Biochemist: The target is a DUF4240 domain-containing protein from Eisenbacteria bacterium, possibly just one domain of it: MSPADEKFWDAVDRIRAAEPRYRRECYGFVMAALGWTVQALPAERLADPAHRHLTGGELLQGVVALARREFGLMAPTVFREWGLVQGSDLGAVVFQLVAAGQLSARPEDRPEDFEGGPGLLAALSEGLDLGVPRRPKPRPSGDPDPPGTEA

The starting design is a 67-residue minibinder: MDEEVEKALKEFAERHEDSLRRLAKKYFGYEMVERILRNEIKRNKGNPTAKKAYKFMLEELRELRKQ

The predicted pose of the binder on its target:
Amino acid sequence: MSPADEKFWDAVDRIRAAEPRYRRECYGFVMAALGWTVQALPAERLADPAHRHLTGGELLQGVVALARREFGLMAPTVFREWGLVQGSDLGAVVFQLVAAGQLSARPEDRPEDFEGGPGLLAALSEGLDLGVPRRPKPRPSGDPDPPGTEA
Amino acid sequence: MDEEVEKALKEFAERHEDSLRRLAKKYFGYEMVERILRNEIKRNKGNPTAKKAYKFMLEELRELRKQ
């Protein structure tokens, strides 16, 4: 383990000693999602260090995308096990890491930035399809499906 | 449960092989992933489709553990 890794996990252990709400592994996942999301930014943003800072919404979307890629159907389950149920939980983890010197925040970054849109577990579940053939419903032949009946 | 639905769920669970391997080897260990899946089966007792999907994922995890 590198000295930087030791410093990070020592900080996480101090955070969790004071507030043991979130499982240790989720802090590493959030950092991985941050790096993964930054690397996926358009080349124009990557070329300019001043524009590589993610908004809270961008980080949340990156966390969701990486979780779905890494865990598939299990993504909401893993996050529930980690204690990450609401976007505000992700915000809390991020700002805990900022307070511990492991992340930087801009003055305009607010915990509320993680609370817009659907809840975290809902976002993790979006587009997860079990691939199950839909059972036929009693319907008149030839009618189109009603709009807005998807999950 | 419809046999076509059951087959689709089994194939879906098989497509989670890499995810289950990552969970078991990188994040939680096999014992904890098994416990998580058992808990999801209990949580989904009112949703037979989801319950069966997690049951097939548990079977997949057990096969991975033998390797």

Where do they meet?

Structural biologist: The target offers a hydrophobic patch of Phe71, Leu73, Met74, Val78 and Trp82, bordered by Glu70, Thr77, Arg80 and Glu81, plus a loop running from Asp129 to Pro133. The binder's first helix spans the patch and loop, its second lies by Thr77, and its third reaches Leu73. Nothing here has been made or measured, so every structure and binding effect is a prediction.

Biochemist: What happens in the first round, with A8Q, H16W and Y27F?

Structural biologist: They give a predicted loss. In the starting binder, Ala8 grazes the target's loop, His16 hydrogen-bonds to the backbone of Leu73, and Tyr27 hydrogen-bonds to Glu70 while resting on Phe71 and Trp82. Phenylalanine lacks the hydroxyl for that bond, but the variant has no reliable pose, and no single substitution can be blamed.

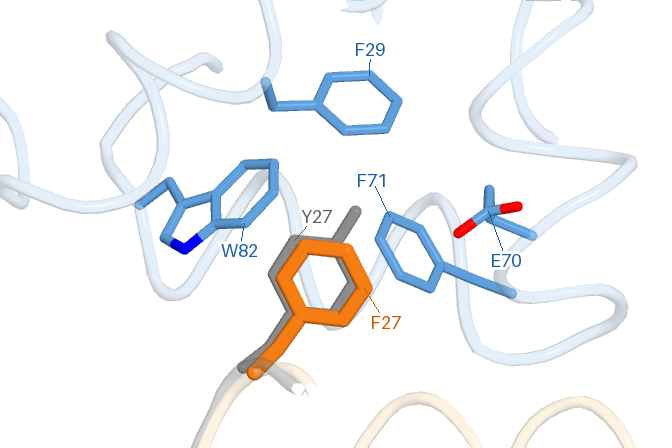
Y27F laid onto the earlier pose, with the old side chain gray, the new one orange, and target residues Phe29, Glu70, Phe71 and Trp82 blue. These views use one predicted model apiece and draw its polar contacts as dashes; the text follows the consensus of the predictions, so the two can differ.

Biochemist: And T49H, in the binder's third helix?

Structural biologist: It is predicted to strengthen binding and becomes the current lead. Threonine only brushes the target's Leu130 and Val132, whereas histidine packs against Val132, probably because its ring reaches farther. Elsewhere, the binder's Ile36 meets Thr77, and its Tyr54 gains a hydrogen bond to the Leu73 backbone.

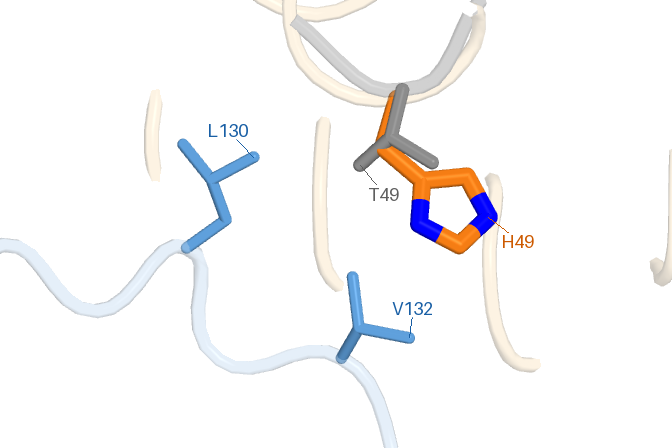
T49H beside the target's Leu130 and Val132.

Biochemist: What about R22L, in the first helix?

Structural biologist: A predicted gain, so the current lead now carries T49H and R22L. Arginine makes a salt bridge and a backbone hydrogen bond with the target's Glu70. Leucine gives up both but lies against Glu70 and Phe71. Exposed salt bridges compete with water, so covering the aromatic ring may be worth more.

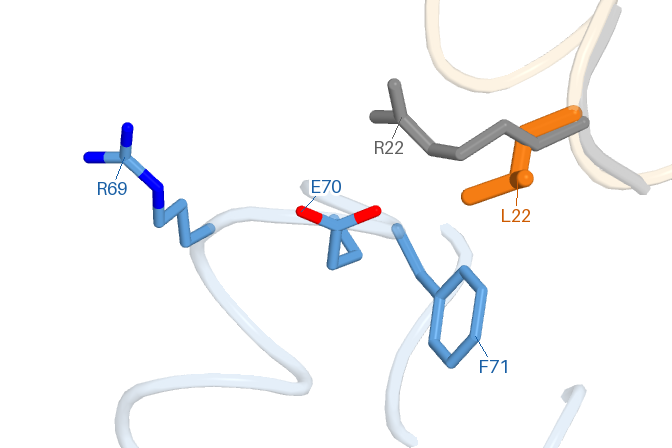
R22L with the target's Arg69, Glu70 and Phe71.

Biochemist: How does H16M do?

Structural biologist: Predicted binding is about unchanged, and histidine stays. Methionine loses the hydrogen bond to the target's Leu73 backbone, keeps the packing on Gly72 and Leu73, and adds Met74. The extra nonpolar contact plausibly offsets the lost bond.

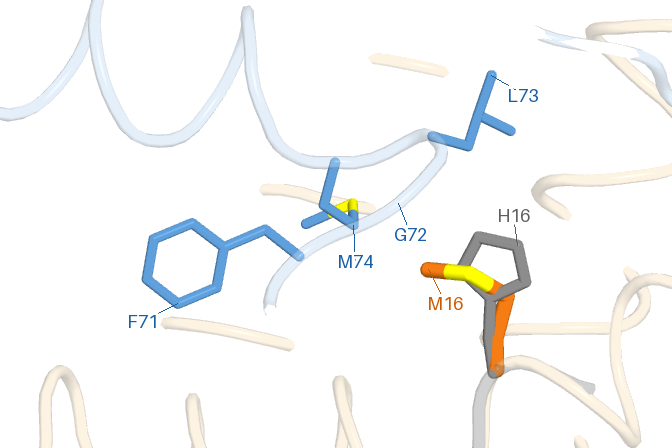
H16M near the target's Gly72, Leu73 and Met74.

Biochemist: Next come Y27K, I36L and L37R together.

Structural biologist: They are predicted to weaken binding greatly, and no dependable pose emerges. In the current lead, Tyr27 sits against the target's Glu25, Phe71 and Trp82, Ile36 against Glu81, and Leu37 against Met74. Bringing positive charges to the hydrophobic patch could be costly, though the effects can't be separated.

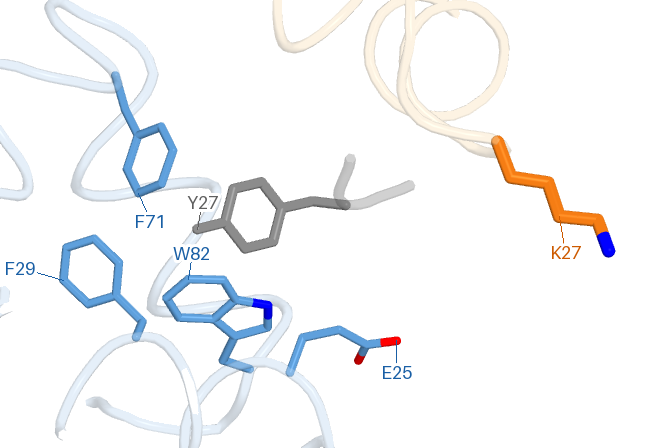
Y27K laid onto the earlier pose, with the target's Glu25, Phe29, Phe71 and Trp82.

Biochemist: What does Y54F do?

Structural biologist: It brings a predicted loss. Phenylalanine still packs on the target's Leu73 and adds Met74, but it cannot make tyrosine's hydrogen bond to the Leu73 backbone. The hydroxyl seems to matter in this design.

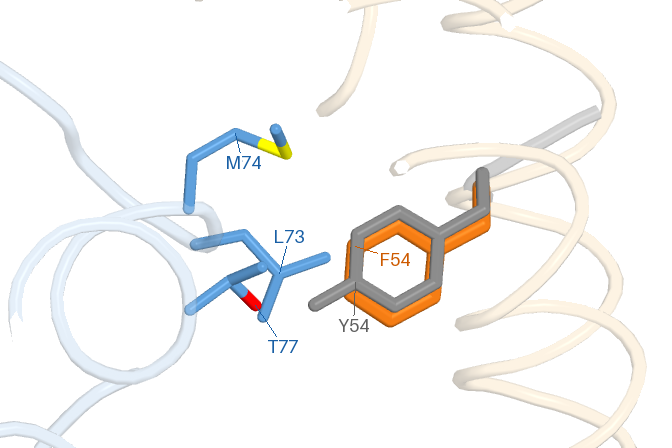
Y54F beside the target's Leu73, Met74 and Thr77.

Biochemist: And L37Y, in the second helix?

Structural biologist: The predicted loss is large. Leucine packs on the target's Met74, and with tyrosine the binder has no trustworthy placement. A bigger, rigid ring with a polar tip may not fit there.

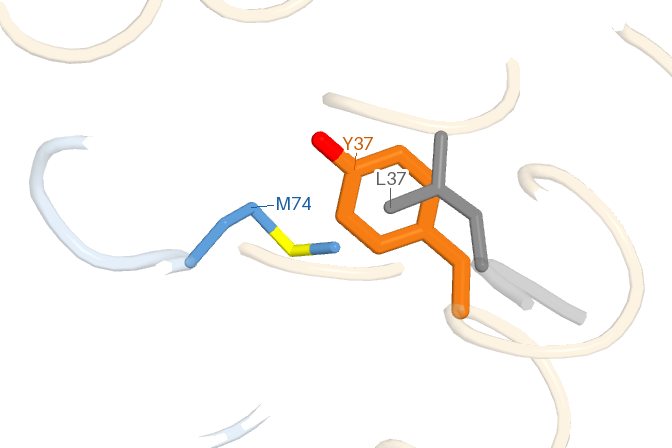
L37Y next to the target's Met74.

Biochemist: How about V5I, I36E and E40D?

Structural biologist: Together they are predicted to weaken binding sharply. Ile5 keeps valine's contact with the target's Val132, and Asp40 keeps glutamate's hydrogen bond to Thr77 and salt bridge with Arg80, though not its packing on Thr77. Glu36 touches Thr77 but puts a negative charge near Glu81. The binder's Ser19 and Leu22 also come off Phe71. Repulsion and lost packing are both plausible causes.

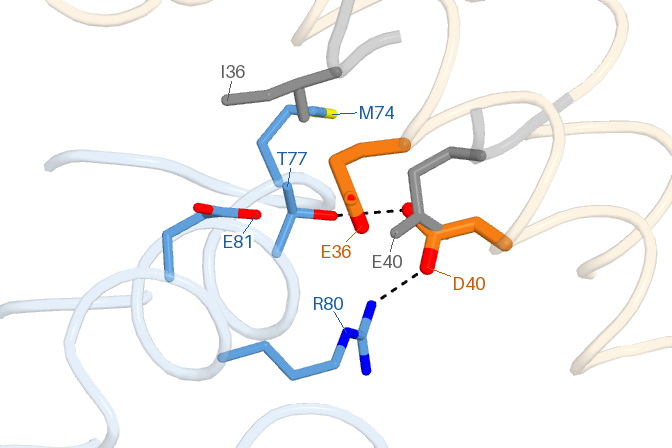
E40D and I36E near the target's Thr77, Arg80 and Glu81.

Biochemist: What comes of F28H?

Structural biologist: A large predicted loss. Phenylalanine nestles among the target's Arg23, Val78, Glu81 and Trp82. Histidine instead touches Glu25 and hydrogen-bonds to Trp82. That bond apparently cannot replace the burial of a nonpolar ring.

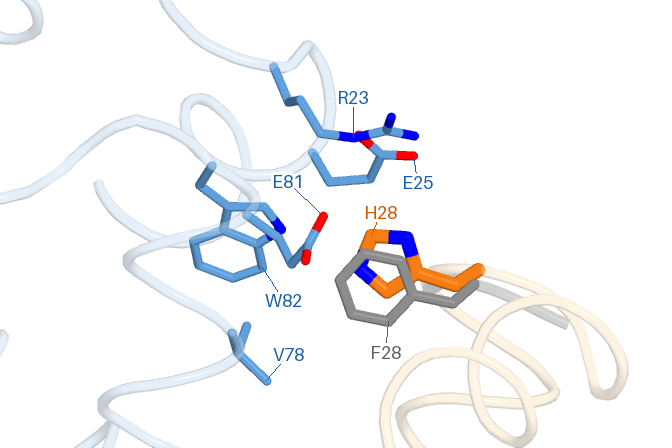
F28H with the target's Arg23, Glu25, Val78, Glu81 and Trp82.

Biochemist: And the combination of Y27M, F28W and L37A?

Structural biologist: Binding is predicted to weaken greatly, with no reliable pose. The binder loses the ring on the target's Phe71, enlarges the one on Val78, and shortens the side chain on Met74. All remain nonpolar, which suggests that shape matters too, but the culprit is unknown.

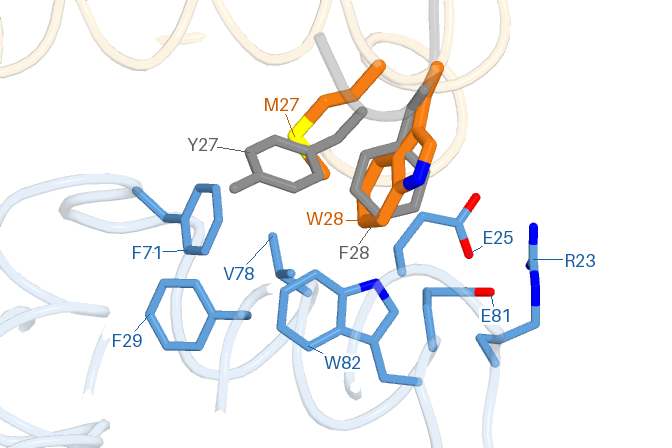
F28W and Y27M near the target's Phe71, Val78, Glu81 and Trp82.

Biochemist: What does H16I give?

Structural biologist: A large predicted loss, and the pose shifts. Isoleucine only grazes the target's Leu73, without histidine's hydrogen bond or its packing on Gly72. Contacts along the loop rearrange too: the binder's Val5 leaves Val132, while its Leu9 and Phe12 meet Pro133. Since methionine is tolerated without the bond, isoleucine's shorter, beta-branched shape is the likelier problem.

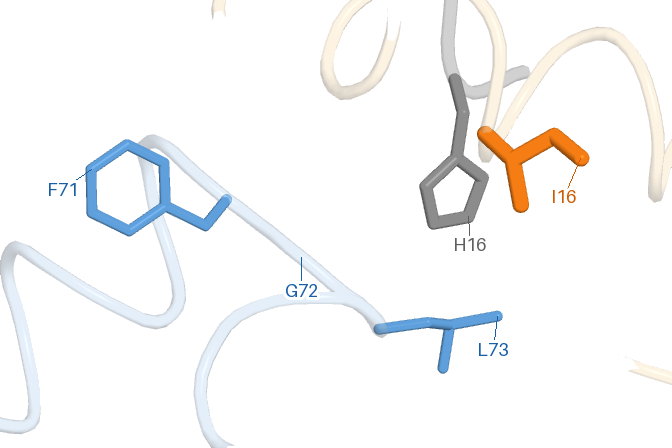
H16I beside the target's Phe71, Gly72 and Leu73.

Biochemist: The next round combines A8I, Y27N and E40L.

Structural biologist: Predicted binding hardly changes, and the current lead stays. The binder adopts a different pose, in which neither Ile8 nor Asn27 steadily touches the target. Leu40 rests on Glu81, in place of glutamate's bonds to Thr77 and Arg80. The contacts don't explain the even result, and it says little about what the original pose tolerates.

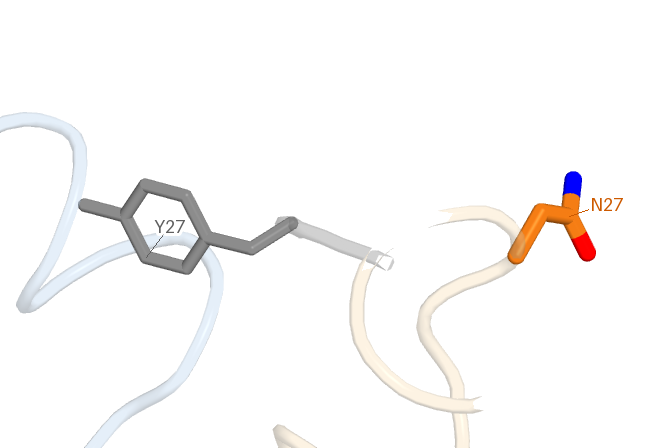
Y27N with the old binder laid onto the new pose, where no target residue is close enough to draw.

Biochemist: What about Y27R alone?

Structural biologist: It is predicted to weaken binding severely, leaving the pose uncertain. Tyrosine packs against the target's Glu25, Phe71 and Trp82. Although glutamates lie nearby, a flexible, charged arginine seems a poor stand-in for a ring among those aromatics.

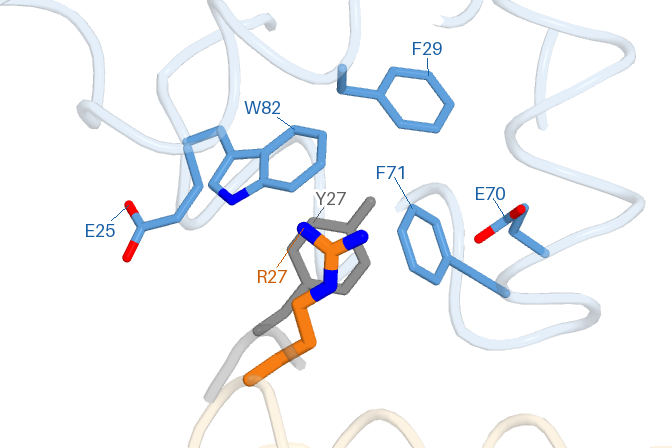
Y27R with the target's Glu25, Glu70, Phe71 and Trp82.

Biochemist: And E4D, near the binder's N-terminus?

Structural biologist: The prediction is essentially level, so glutamate is kept. It packs on the target's Pro133, which the shorter aspartate scarcely reaches. This peripheral contact probably contributes little.

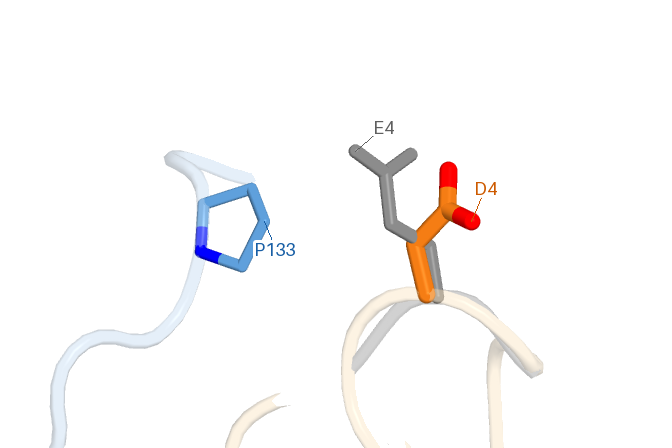
E4D near the target's Pro133, with the old binder laid onto the new pose.

Biochemist: How do H16N, Y27P and I36L fare?

Structural biologist: They produce a large predicted loss. Asn16 keeps the hydrogen bond to the target's Leu73 backbone but loses histidine's packing. Pro27 touches Glu25 but no longer Phe71 or Trp82, and proline can also distort a helix. Leu36 adds Thr77 to isoleucine's contact with Glu81. I suspect the first two, though this round isolates neither.

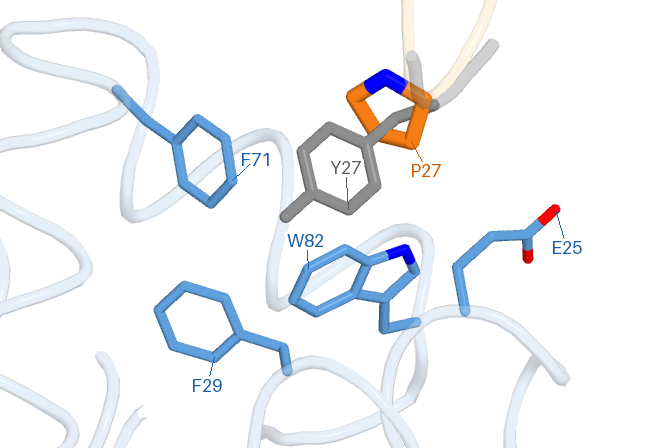
Y27P with the target's Glu25, Phe29, Phe71 and Trp82.

Biochemist: And I36L with N47E and E60V?

Structural biologist: That set gives a large predicted gain, and all three substitutions join the current lead. Leu36 again packs on the target's Thr77 as well as Glu81, and the binder's Met57 gains contact with Leu73. Binder positions 47, in a loop, and 60, in the third helix, have no steady target contact before or after. Leu36 is the visible change at the interface, but it also appears in losing combinations, and the others could act through the binder's fold, so the credit belongs to the set.

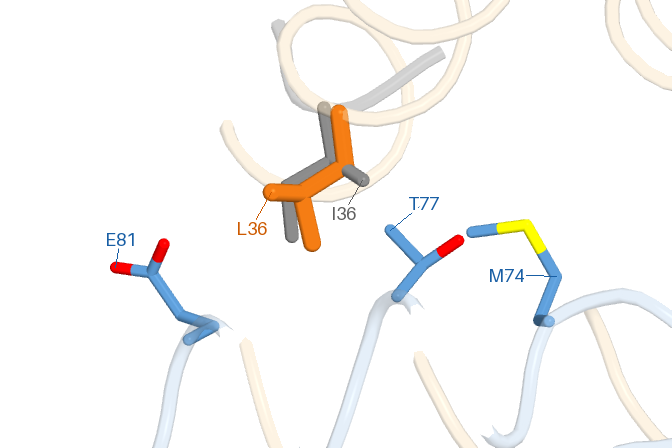
I36L beside the target's Met74, Thr77 and Glu81.

Biochemist: What happens with A8V, L23Y and Y54F?

Structural biologist: They are predicted to weaken binding greatly. Val8 packs on the target's Gly131 and Val132, which alanine only skims. Tyr23 keeps leucine's contacts with Phe71 and Met74 but loses Val78. Phe54 keeps Leu73 but loses Met74, which Tyr54 touches in the current lead, now without its hydrogen bond. The binder's Phe12 also leaves Asp129, and its Ser19 leaves Phe71. Tyr23 may crowd the patch, but Y54F is already unfavorable alone in an earlier design.

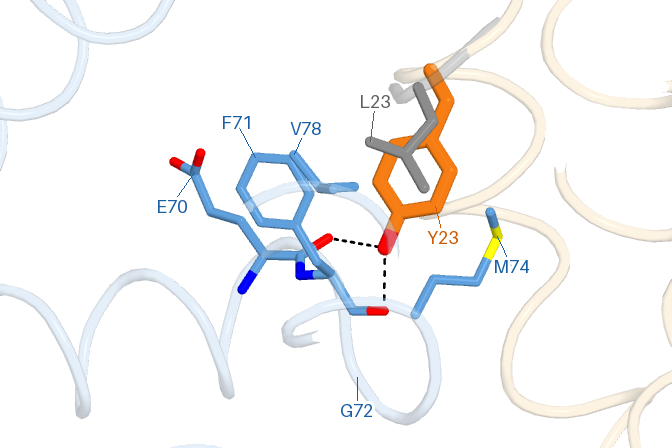
L23Y near the target's Phe71, Met74 and Val78.

Biochemist: So which design is best overall?

Structural biologist: The one carrying R22L, I36L, N47E, T49H and E60V, with a confidently modelled interface and a large predicted gain over the start: MDEEVEKALKEFAERHEDSLRLLAKKYFGYEMVERLLRNEIKRNKGEPHAKKAYKFMLEVLRELRKQ

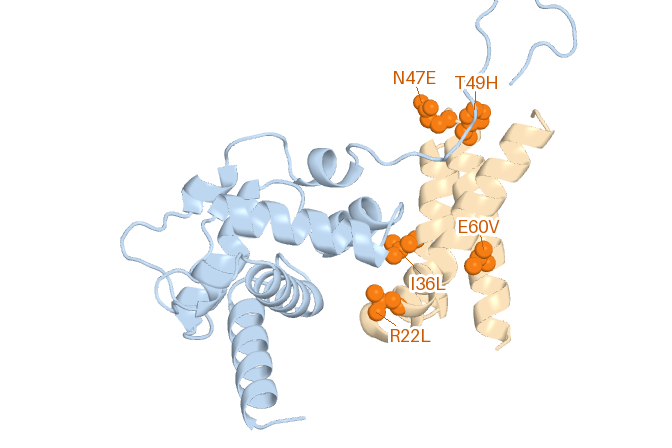
The whole final complex, with the target pale blue, the binder pale orange, and side chains that differ from the start as orange spheres.

Biochemist: What does this target want from a binder?

Structural biologist: The predictions favor well-fitted nonpolar cover for its hydrophobic patch. In this pose, that means binder Tyr27 and Phe28 against the target's Trp82 and its neighbors, and leucines at 22, 23 and 37 over Phe71, Met74 and Val78. Around the target's Leu73, they favor tyrosine at 54 and a side chain with enough reach at 16, either histidine or methionine.

At the edges, histidine at binder position 49 is preferred to threonine against the target's Val132. The best design also sets Leu36 against Thr77 and Glu81, and Glu40 against Thr77 and Arg80, though neither is varied alone.

The predictions argue against arginine at binder position 27, histidine at 28, tyrosine at 37, isoleucine at 16 and phenylalanine at 54. With less certainty, they also discourage a negative charge facing the target's Glu81 and a bulky ring at binder position 23.